A protein surface that mixes charged and greasy side chains poses an awkward chemical problem: a binder gains by covering the greasy parts, but pays for any charge that it strips of water and leaves without a partner. The target here, a nucleotidyltransferase domain-containing protein from a Deltaproteobacteria bacterium, offered such a surface across its helices and loops. The binder was a 117-residue nanobody, with three variable loops (CDR1, CDR2 and CDR3) on a supporting framework. All structures and binding effects described here were computed, not observed.

Target sequence: MRDALQGPALHRAIARVVARHLDPRAHRVWIVGSEATGTALPGSDVDVALEGPAPVDLERLARLRSDLDMLPTLRGFDLVDLRRTSEGFRREALRVAIPLELSASG

Starting nanobody: EVQLVESGGGLVQPGGSLRLSCAASGGTIEGLTIGWFRQAPGKEREFVAAIYVLFGDTAYADSVKGRFTISADNSKNTAYLQMNSLKPEDTAVYYCAKIFRGVPHDWGQGTLVTVSS

The predicted pose of the binder on its target:
Amino acid sequence: MRDALQGPALHRAIARVVARHLDPRAHRVWIVGSEATGTALPGSDVDVALEGPAPVDLERLARLRSDLDMLPTLRGFDLVDLRRTSEGFRREALRVAIPLELSASG
Amino acid sequence: EVQLVESGGGLVQPGGSLRLSCAASGGTIEGLTIGWFRQAPGKEREFVAAIYVLFGDTAYADSVKGRFTISADNSKNTAYLQMNSLKPEDTAVYYCAKIFRGVPHDWGQGTLVTVSS
Repeated sequence: MRDALQGPALHRAIARVVARHLDPRAHRVWIVGSEATGTALPGSDVDVALEGPAPVDLERLARLRSDLDMLPTLRGFDLVDLRRTSEGFRREALRVAIPLELSASG
Repeated sequence: EVQLVESGGGLVQPGGSLRLSCAASGGTIEGLTIGWFRQAPGKEREFVAAIYVLFGDTAYADSVKGRFTISADNSKNTAYLQMNSLKPEDTAVYYCAKIFRGVPHDWGQGTLVTVSS
């Protein structure tokens, strides 16, 4: 399946989803993994990492994950809260990452 | 649980318009992402347009941008595909489906659109 939501438009849509659930002034979000390095295979999941001042409540993460799963794209998503990972995982995830702007202005 | 049924297909001349409907039953469309796909004879089914109904996020295939508009009406529990400036290459069976985690599923039976002079 081609010509679905992808690339920068997909990244902006991800940012809009995150901003609906989390305070944009307090949280940062990145695309990580193969999407960030430009090596993603067609149809592969997009890895999304986020970080705020504290771990995001698990029910809120679940709702955020649910909204990501509903984006009008043929890509799936993996969402990780870096406050809930080891420092080693965080360092590796952010080694090559695309930061996303969480502004909701259009 | 949610069942989708397409309607509104038909024969239309090039340059004409049609509006397809994707009616849902067994649950509300409000929390769904509905996609339209099409399949011409001998070709793979291809993405046309999709809408995340709750928030109104949309996506379109490049081949239909500016000509097709996807929308949803919660009160009628129906998603729509308005197709304008139709071309012979738009001829296909059109399907709607739910999209979840990037995978379309729970396909309808399809509605045939023929664009021919």

In the starting model, the nanobody's loops gathered around the target stretch from Asp67 to Pro72, with CDR2 also reaching target Arg16 and Arg20. The framework lay against the target's N-terminus. Each variant was made from the best design up to that point, called the parent.

## Asparagine at 101

The binder bearing asparagine in place of Arg101 was predicted to stick to the target worse than the parent. This CDR3 arginine had rested against target Asp69, forming a salt bridge and a hydrogen bond between backbones, although it also sat near the like charge of target Arg65. The variant could not be placed reliably, but losing the salt bridge plausibly cost more than easing the repulsion saved. Arg101 stayed.

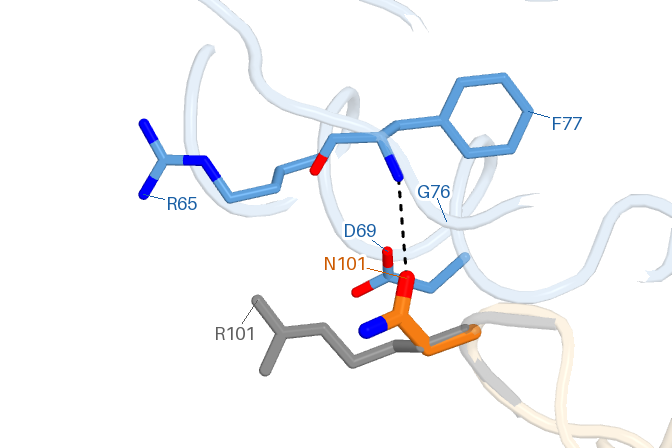
Asparagine in place of Arg101, with the old side chain gray, the new one orange, and target residues, including Arg65 and Asp69, blue. In every panel, a dashed line is a polar contact in that particular model; the text counts only contacts that most of the models share.

## Leucine at 52

Leucine in place of Tyr52 gave a computed outcome that was strongly negative for binding. In the parent's CDR2, the tyrosine had hydrogen-bonded to target Asp67 and lain against both that residue and Met70. No dependable binding geometry emerged for the variant, which was dropped. Leucine has no hydroxyl, so in this parent it may have left target Asp67 without a partner.

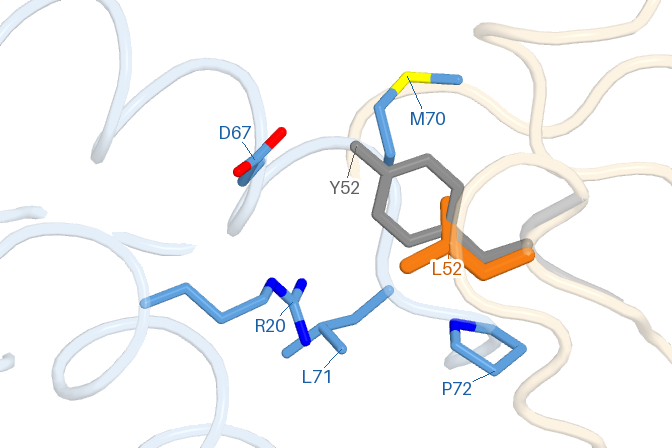
Leucine in place of Tyr52, laid onto the parent's pose near target Asp67, Met70 and Leu71.

## Asparagine at 57

With asparagine in place of Asp57, the modelled hold on the target was looser than the parent's. The CDR2 aspartate had formed salt bridges with target Arg16 and Arg20 while touching Pro72. The variant's placement was uncertain, but asparagine presumably gave up the charge attraction while remaining polar and costly to bury. The parent was retained.

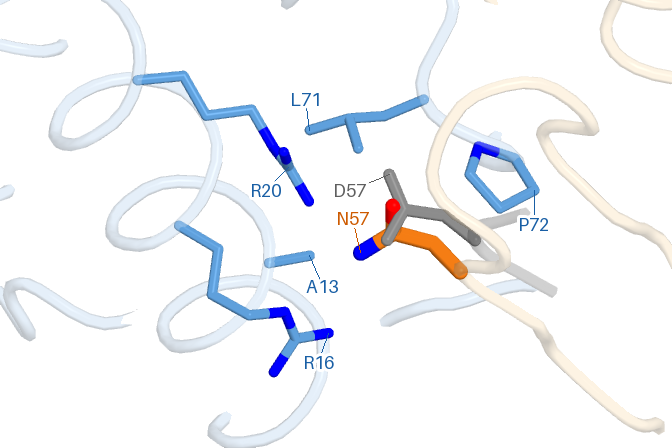
Asparagine in place of Asp57, near target Arg16, Arg20 and Pro72.

## Tryptophan at 50, tyrosine at 101

The predicted verdict on tryptophan in place of Ala50, together with tyrosine in place of Arg101, was greatly reduced binding. The small CDR2 alanine had sat against target Pro72, where an indole ring might not fit, and tyrosine could not reproduce the salt bridge to target Asp69. With no trustworthy model of the complex, the blame could not be divided. Neither change was kept.

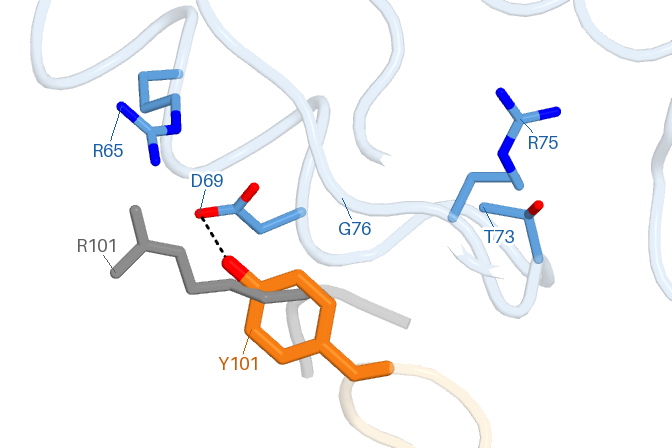
Tyrosine in place of Arg101, near target Arg65, Asp69 and Arg75.

## Aspartate at 52, serine at 101

The variant with aspartate in place of Tyr52 and serine in place of Arg101 was expected to bind much less strongly than the parent. It found no convincing position on the target and was discarded. The old contacts suggested that both changes could hurt: aspartate would bring a negative charge toward target Asp67, and serine would withdraw a positive one from target Asp69.

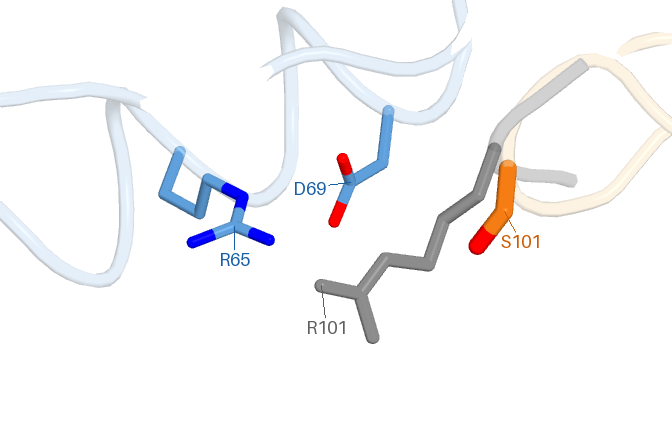
Serine in place of Arg101, superimposed on the parent's pose beside target Arg65 and Asp69.

## Proline at 51, valine at 101

A binder carrying proline in place of Ile51 and valine in place of Arg101 was predicted to stick less well than the parent. Ile51, in CDR2, had only grazed target Pro72, but proline could have distorted the backbone next to binder Tyr52. Valine again removed the charge that had paired with target Asp69. The bound arrangement was too uncertain to test either idea, and the parent stood.

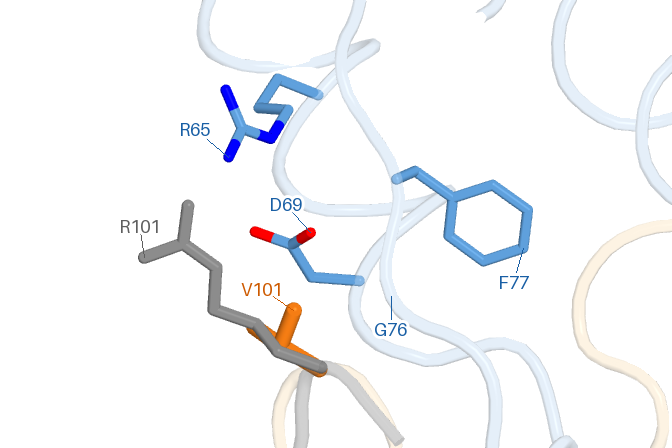
Valine in place of Arg101, laid onto the parent's pose near target Arg65, Asp69 and Phe77.

## Aspartate at 56

For aspartate in place of Gly56, the computed outcome was essentially flat. Neither residue made a lasting contact with the target from this CDR2 position, so the added charge probably had little to attract or repel. The change was not carried forward.

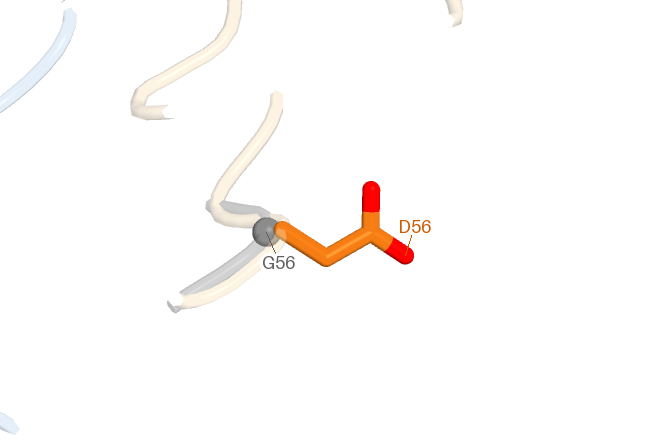
Aspartate in place of Gly56, with no target residue close enough to be drawn.

## Glutamine at 55, glutamate at 102

Glutamine in place of Phe55, combined with glutamate in place of Gly102, left the predicted hold far looser than the parent's. The CDR2 phenylalanine had leaned on target Arg20, while the CDR3 glycine had skimmed target Asp69 and the stretch from Thr73 to Arg75. Losing the ring or pushing a charge against that stretch could each have been costly, though no reliable structure showed which. Both changes were rejected.

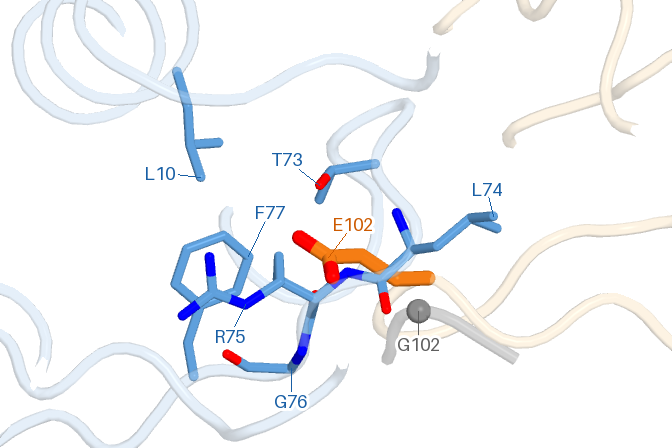
Glutamate in place of Gly102, superimposed on the parent's pose beside target Thr73, Leu74 and Arg75.

## Isoleucine at 57

The computed verdict on isoleucine in place of Asp57 was greatly improved binding. The salt bridges to target Arg16 and Arg20 disappeared, and isoleucine nestled against target Ala13, Leu71 and Pro72. Nearby, binder Tyr52 gained contact with target Leu71, and binder Phe55 reached target Val17 and made a backbone hydrogen bond to Arg16. Binder Thr33 and Ala50 lost their packing against target Met70 and Pro72, respectively.

Position 57 apparently faced a hydrophobic patch edged by arginines. On that reading, aspartate had used the edge, isoleucine used the patch, and the earlier asparagine had served neither well. This variant became the parent.

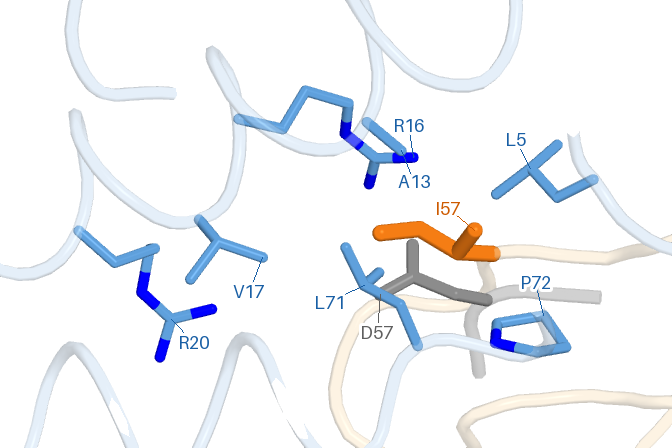
Isoleucine in place of Asp57, among target Ala13, Arg16, Arg20, Leu71 and Pro72.

## Threonine at 57, alanine at 58

With threonine in place of Ile57 and alanine in place of Thr58, the nanobody was expected to bind far less strongly than its new parent. It could not be positioned with confidence. Thr58 had only brushed target Leu5 and Pro72, so the likelier cause was a smaller, more polar residue at 57 facing target Ala13 and Leu71, although the changes were not tested separately. The parent kept both residues.

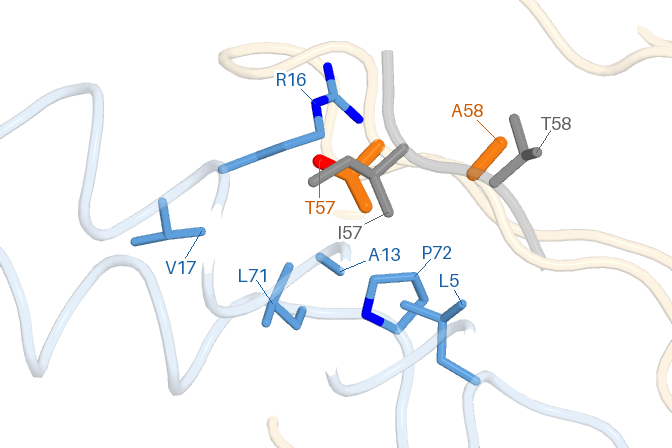
Threonine in place of Ile57 and alanine in place of Thr58, near target Leu5, Ala13, Leu71 and Pro72.

## Isoleucine at 32

The binder with isoleucine in place of Leu32 was modelled as sticking worse than the parent. Either side chain made only glancing contact with target Met70 from CDR1, but binder Tyr52 lost its packing against target Leu71. Branching closer to the backbone may have nudged the neighbouring loop. Leu32 was retained.

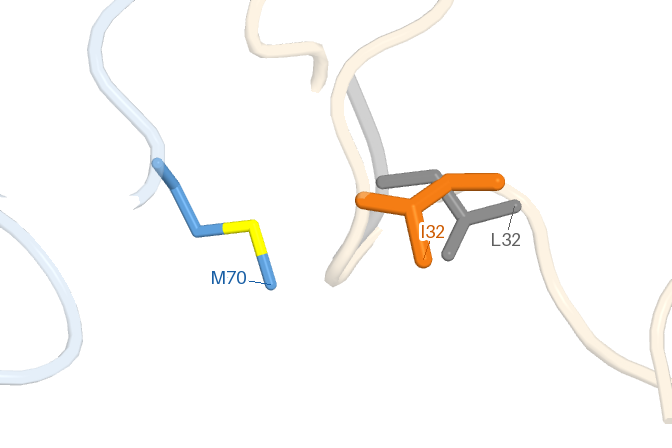
Isoleucine in place of Leu32, beside target Met70.

## Phenylalanine at 32, isoleucine at 100

Phenylalanine in place of Leu32, with isoleucine in place of Phe100, was computed to be negative for binding. The new ring at 32 settled against target Met70, while isoleucine in CDR3 kept contact with Met70 but not with target Asp69. Binder Tyr52 switched its hydrogen bond from the side chain of target Asp67 to its backbone, and binder Ala59 lost contact with target Leu5. New packing of binder Leu54 and Phe55 against target Arg20 and Arg16, respectively, apparently did not compensate, and the pair was dropped.

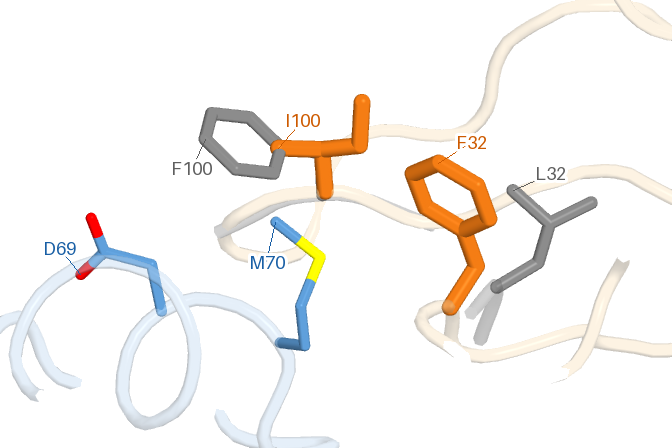
Phenylalanine in place of Leu32 and isoleucine in place of Phe100, with target Asp69 and Met70.

## Glutamine at 54, tyrosine at 100

Judged against the parent, the variant with glutamine in place of Leu54 and tyrosine in place of Phe100 had a firmer predicted hold. The CDR2 leucine had made no steady contact, whereas glutamine lightly touched target Arg20. Tyrosine covered target Asp69 and Met70 as phenylalanine had. Added polarity may have suited these charged surroundings, but the contacts did not clearly explain the gain. Both changes passed into the next parent.

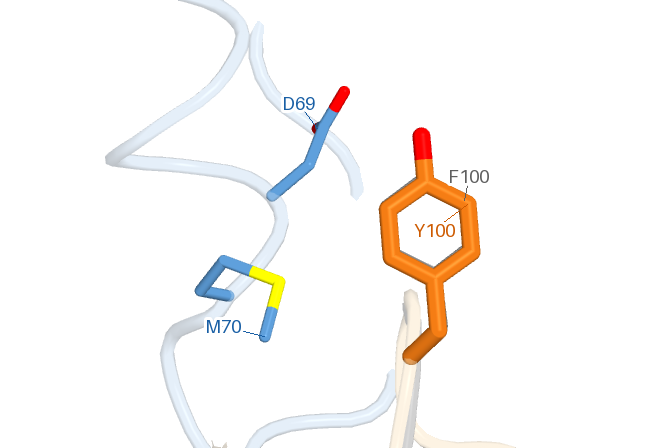
Tyrosine in place of Phe100, beside target Asp69 and Met70.

## Leucine at 52, tyrosine at 55, threonine at 105

For leucine in place of Tyr52, tyrosine in place of Phe55 and threonine in place of His105, the predicted verdict was improved binding. Leu52 preserved the packing against target Met70 and Leu71 but gave up the hydrogen bond to Asp67. Tyr55 kept the phenylalanine's contacts, lay against target Asp67, and hydrogen-bonded to both Asp67 and target His21. Binder Gln54 gained a backbone hydrogen bond to target Arg20, while position 105 in CDR3 had no stable contact before or after.

Leucine at 52 had been very damaging on its own in the starting design. Here Tyr55 seemed to take over as the partner of target Asp67, though the parent had also changed in other ways, including Ile57. All three changes were carried forward, with their separate contributions unknown.

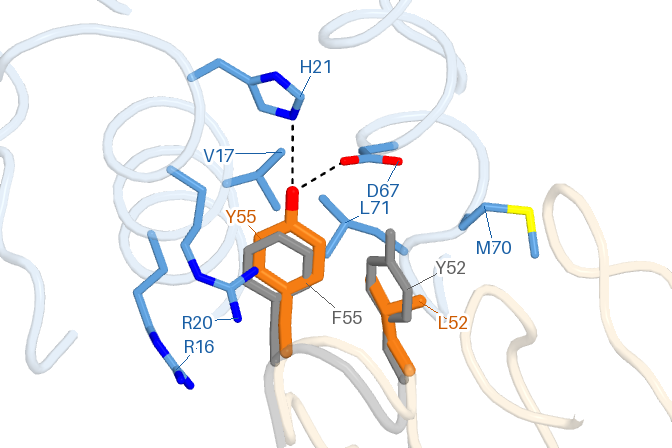
Leucine in place of Tyr52 and tyrosine in place of Phe55, among target Arg20, His21, Asp67, Met70 and Leu71.

## Methionine at 100

The binder bearing methionine in place of Tyr100 was predicted to stick less well than the parent. Methionine still touched target Met70 but no longer covered Asp69, just as with isoleucine earlier. A broad, flat ring seemed better able to span both target residues, and Tyr100 stayed.

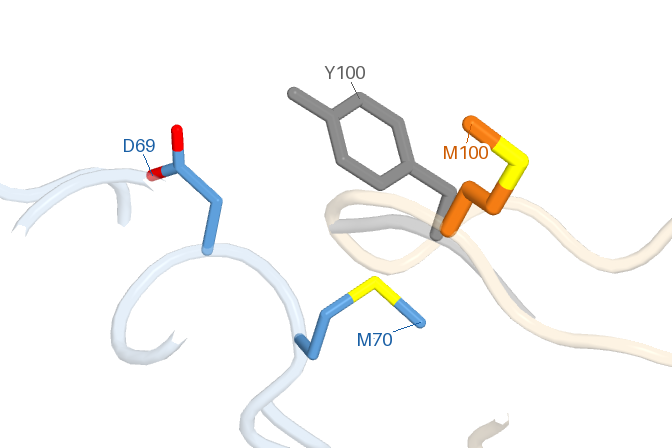
Methionine in place of Tyr100, next to target Asp69 and Met70.

## Arginine at 102

Arginine in place of Gly102 produced a computed outcome about level with the parent's. Glycine had shared a backbone hydrogen bond with target Thr73; arginine instead lay along target Thr73 and Leu74 and bonded to the backbone of Arg75. Binder Ile57 and Ala61 gained packing against target Pro72 and Asp3, respectively, but target Asp69 lost its packing with binder Tyr100 and its backbone bond with binder Arg101. Gains and losses appeared to cancel, and glycine remained.

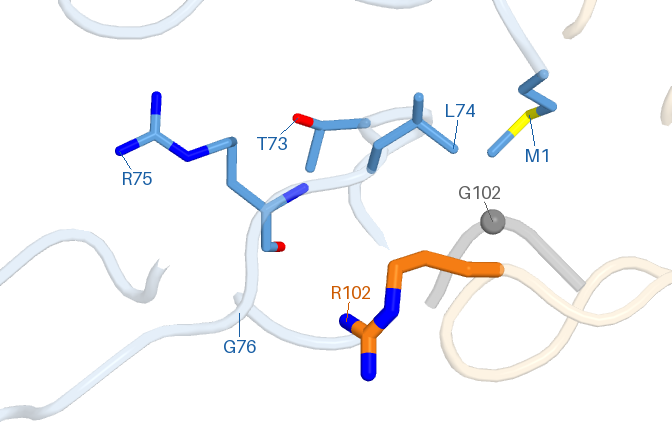
Arginine in place of Gly102, alongside target Thr73, Leu74 and Arg75.

## Tyrosine at 33

With tyrosine in place of Thr33, the modelled hold was far looser than the parent's. This CDR1 threonine had hydrogen-bonded to the backbone of target Met70. The variant yielded no credible complex and was set aside. Tyrosine carries its hydroxyl much farther out, so it probably both missed that bond and crowded the interface.

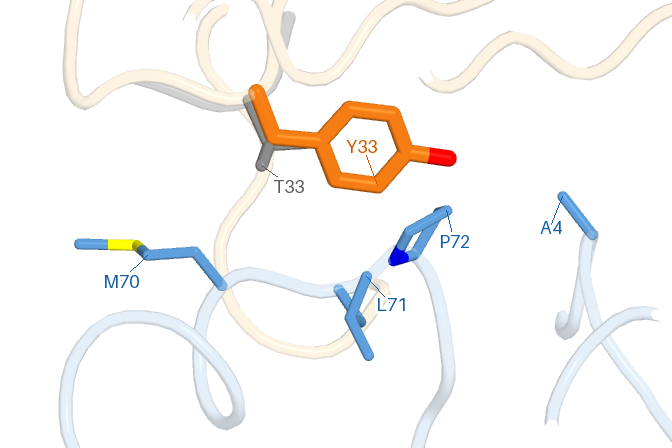
Tyrosine in place of Thr33, near target Ala4, Met70, Leu71 and Pro72.

## Leucine at 99

The computed verdict on leucine in place of Ile99 was improved binding. The CDR3 isoleucine had pressed against target Met1, whereas leucine only grazed target Met1 and Met70, and binder Ala59 lost its packing against target Leu5. These lighter contacts did not explain the improvement. The change was kept.

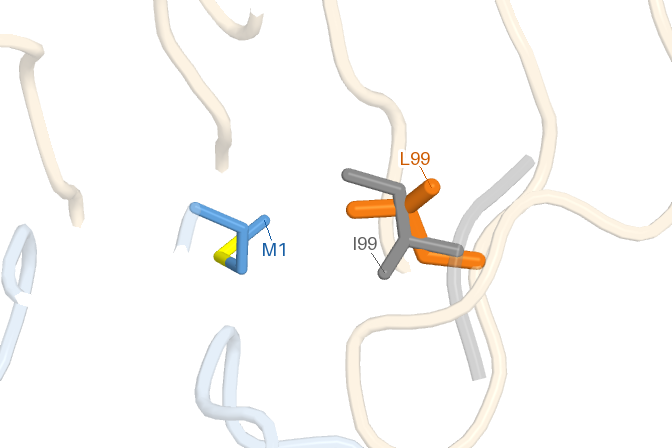
Leucine in place of Ile99, beside target Met1.

## The resulting design

That variant was the best overall, with predicted binding far better than the starting design's and a confidently modelled interface. It differed from the start by Leu52, Gln54, Tyr55, Ile57, Leu99, Tyr100 and Thr105.

Final nanobody: EVQLVESGGGLVQPGGSLRLSCAASGGTIEGLTIGWFRQAPGKEREFVAAILVQYGITAYADSVKGRFTISADNSKNTAYLQMNSLKPEDTAVYYCAKLYRGVPTDWGQGTLVTVSS

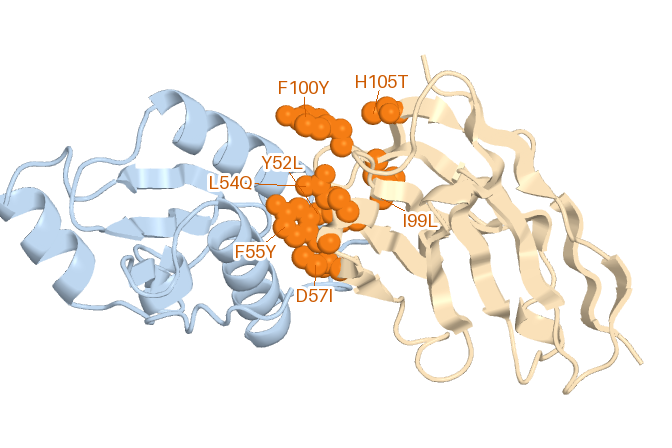
The whole final complex, with the target pale blue, the binder pale orange, and the side chains that differ from the start as orange spheres.

The predictions favored a CDR2 that combined hydrophobic packing with well-placed hydrogen bonds. Position 57 did best with isoleucine, which finally lay against target Ala13, Arg16 and Leu71. Tyrosine at 55 covered target Arg16, Val17 and Arg20 while bonding to His21 and Asp67, and binder Gln54 ended up bonded to target Arg20 and Asp67. In that company, leucine at 52 sufficed to cover target Met70 and Leu71.

Elsewhere, the predictions favored a small hydrogen-bonding residue at 33 for the backbone of target Met70, an aromatic ring at 100 across target Asp69 and Met70, and arginine at 101 beside that aspartate. Glycine at 102 was enough to engage the backbone of target Thr73, and leucine was preferred at 99 for unclear reasons. Binder Phe47 and Ala59, never varied, rested against the target's N-terminal residues, with Ala59 also touching Pro72. The changes to avoid, by these predictions, were neutral polar residues at 57, a bulky ring at 33 and possibly at 50, loss of the ring at 100 or the arginine at 101, and anything that left target Asp67 without a hydrogen-bond partner.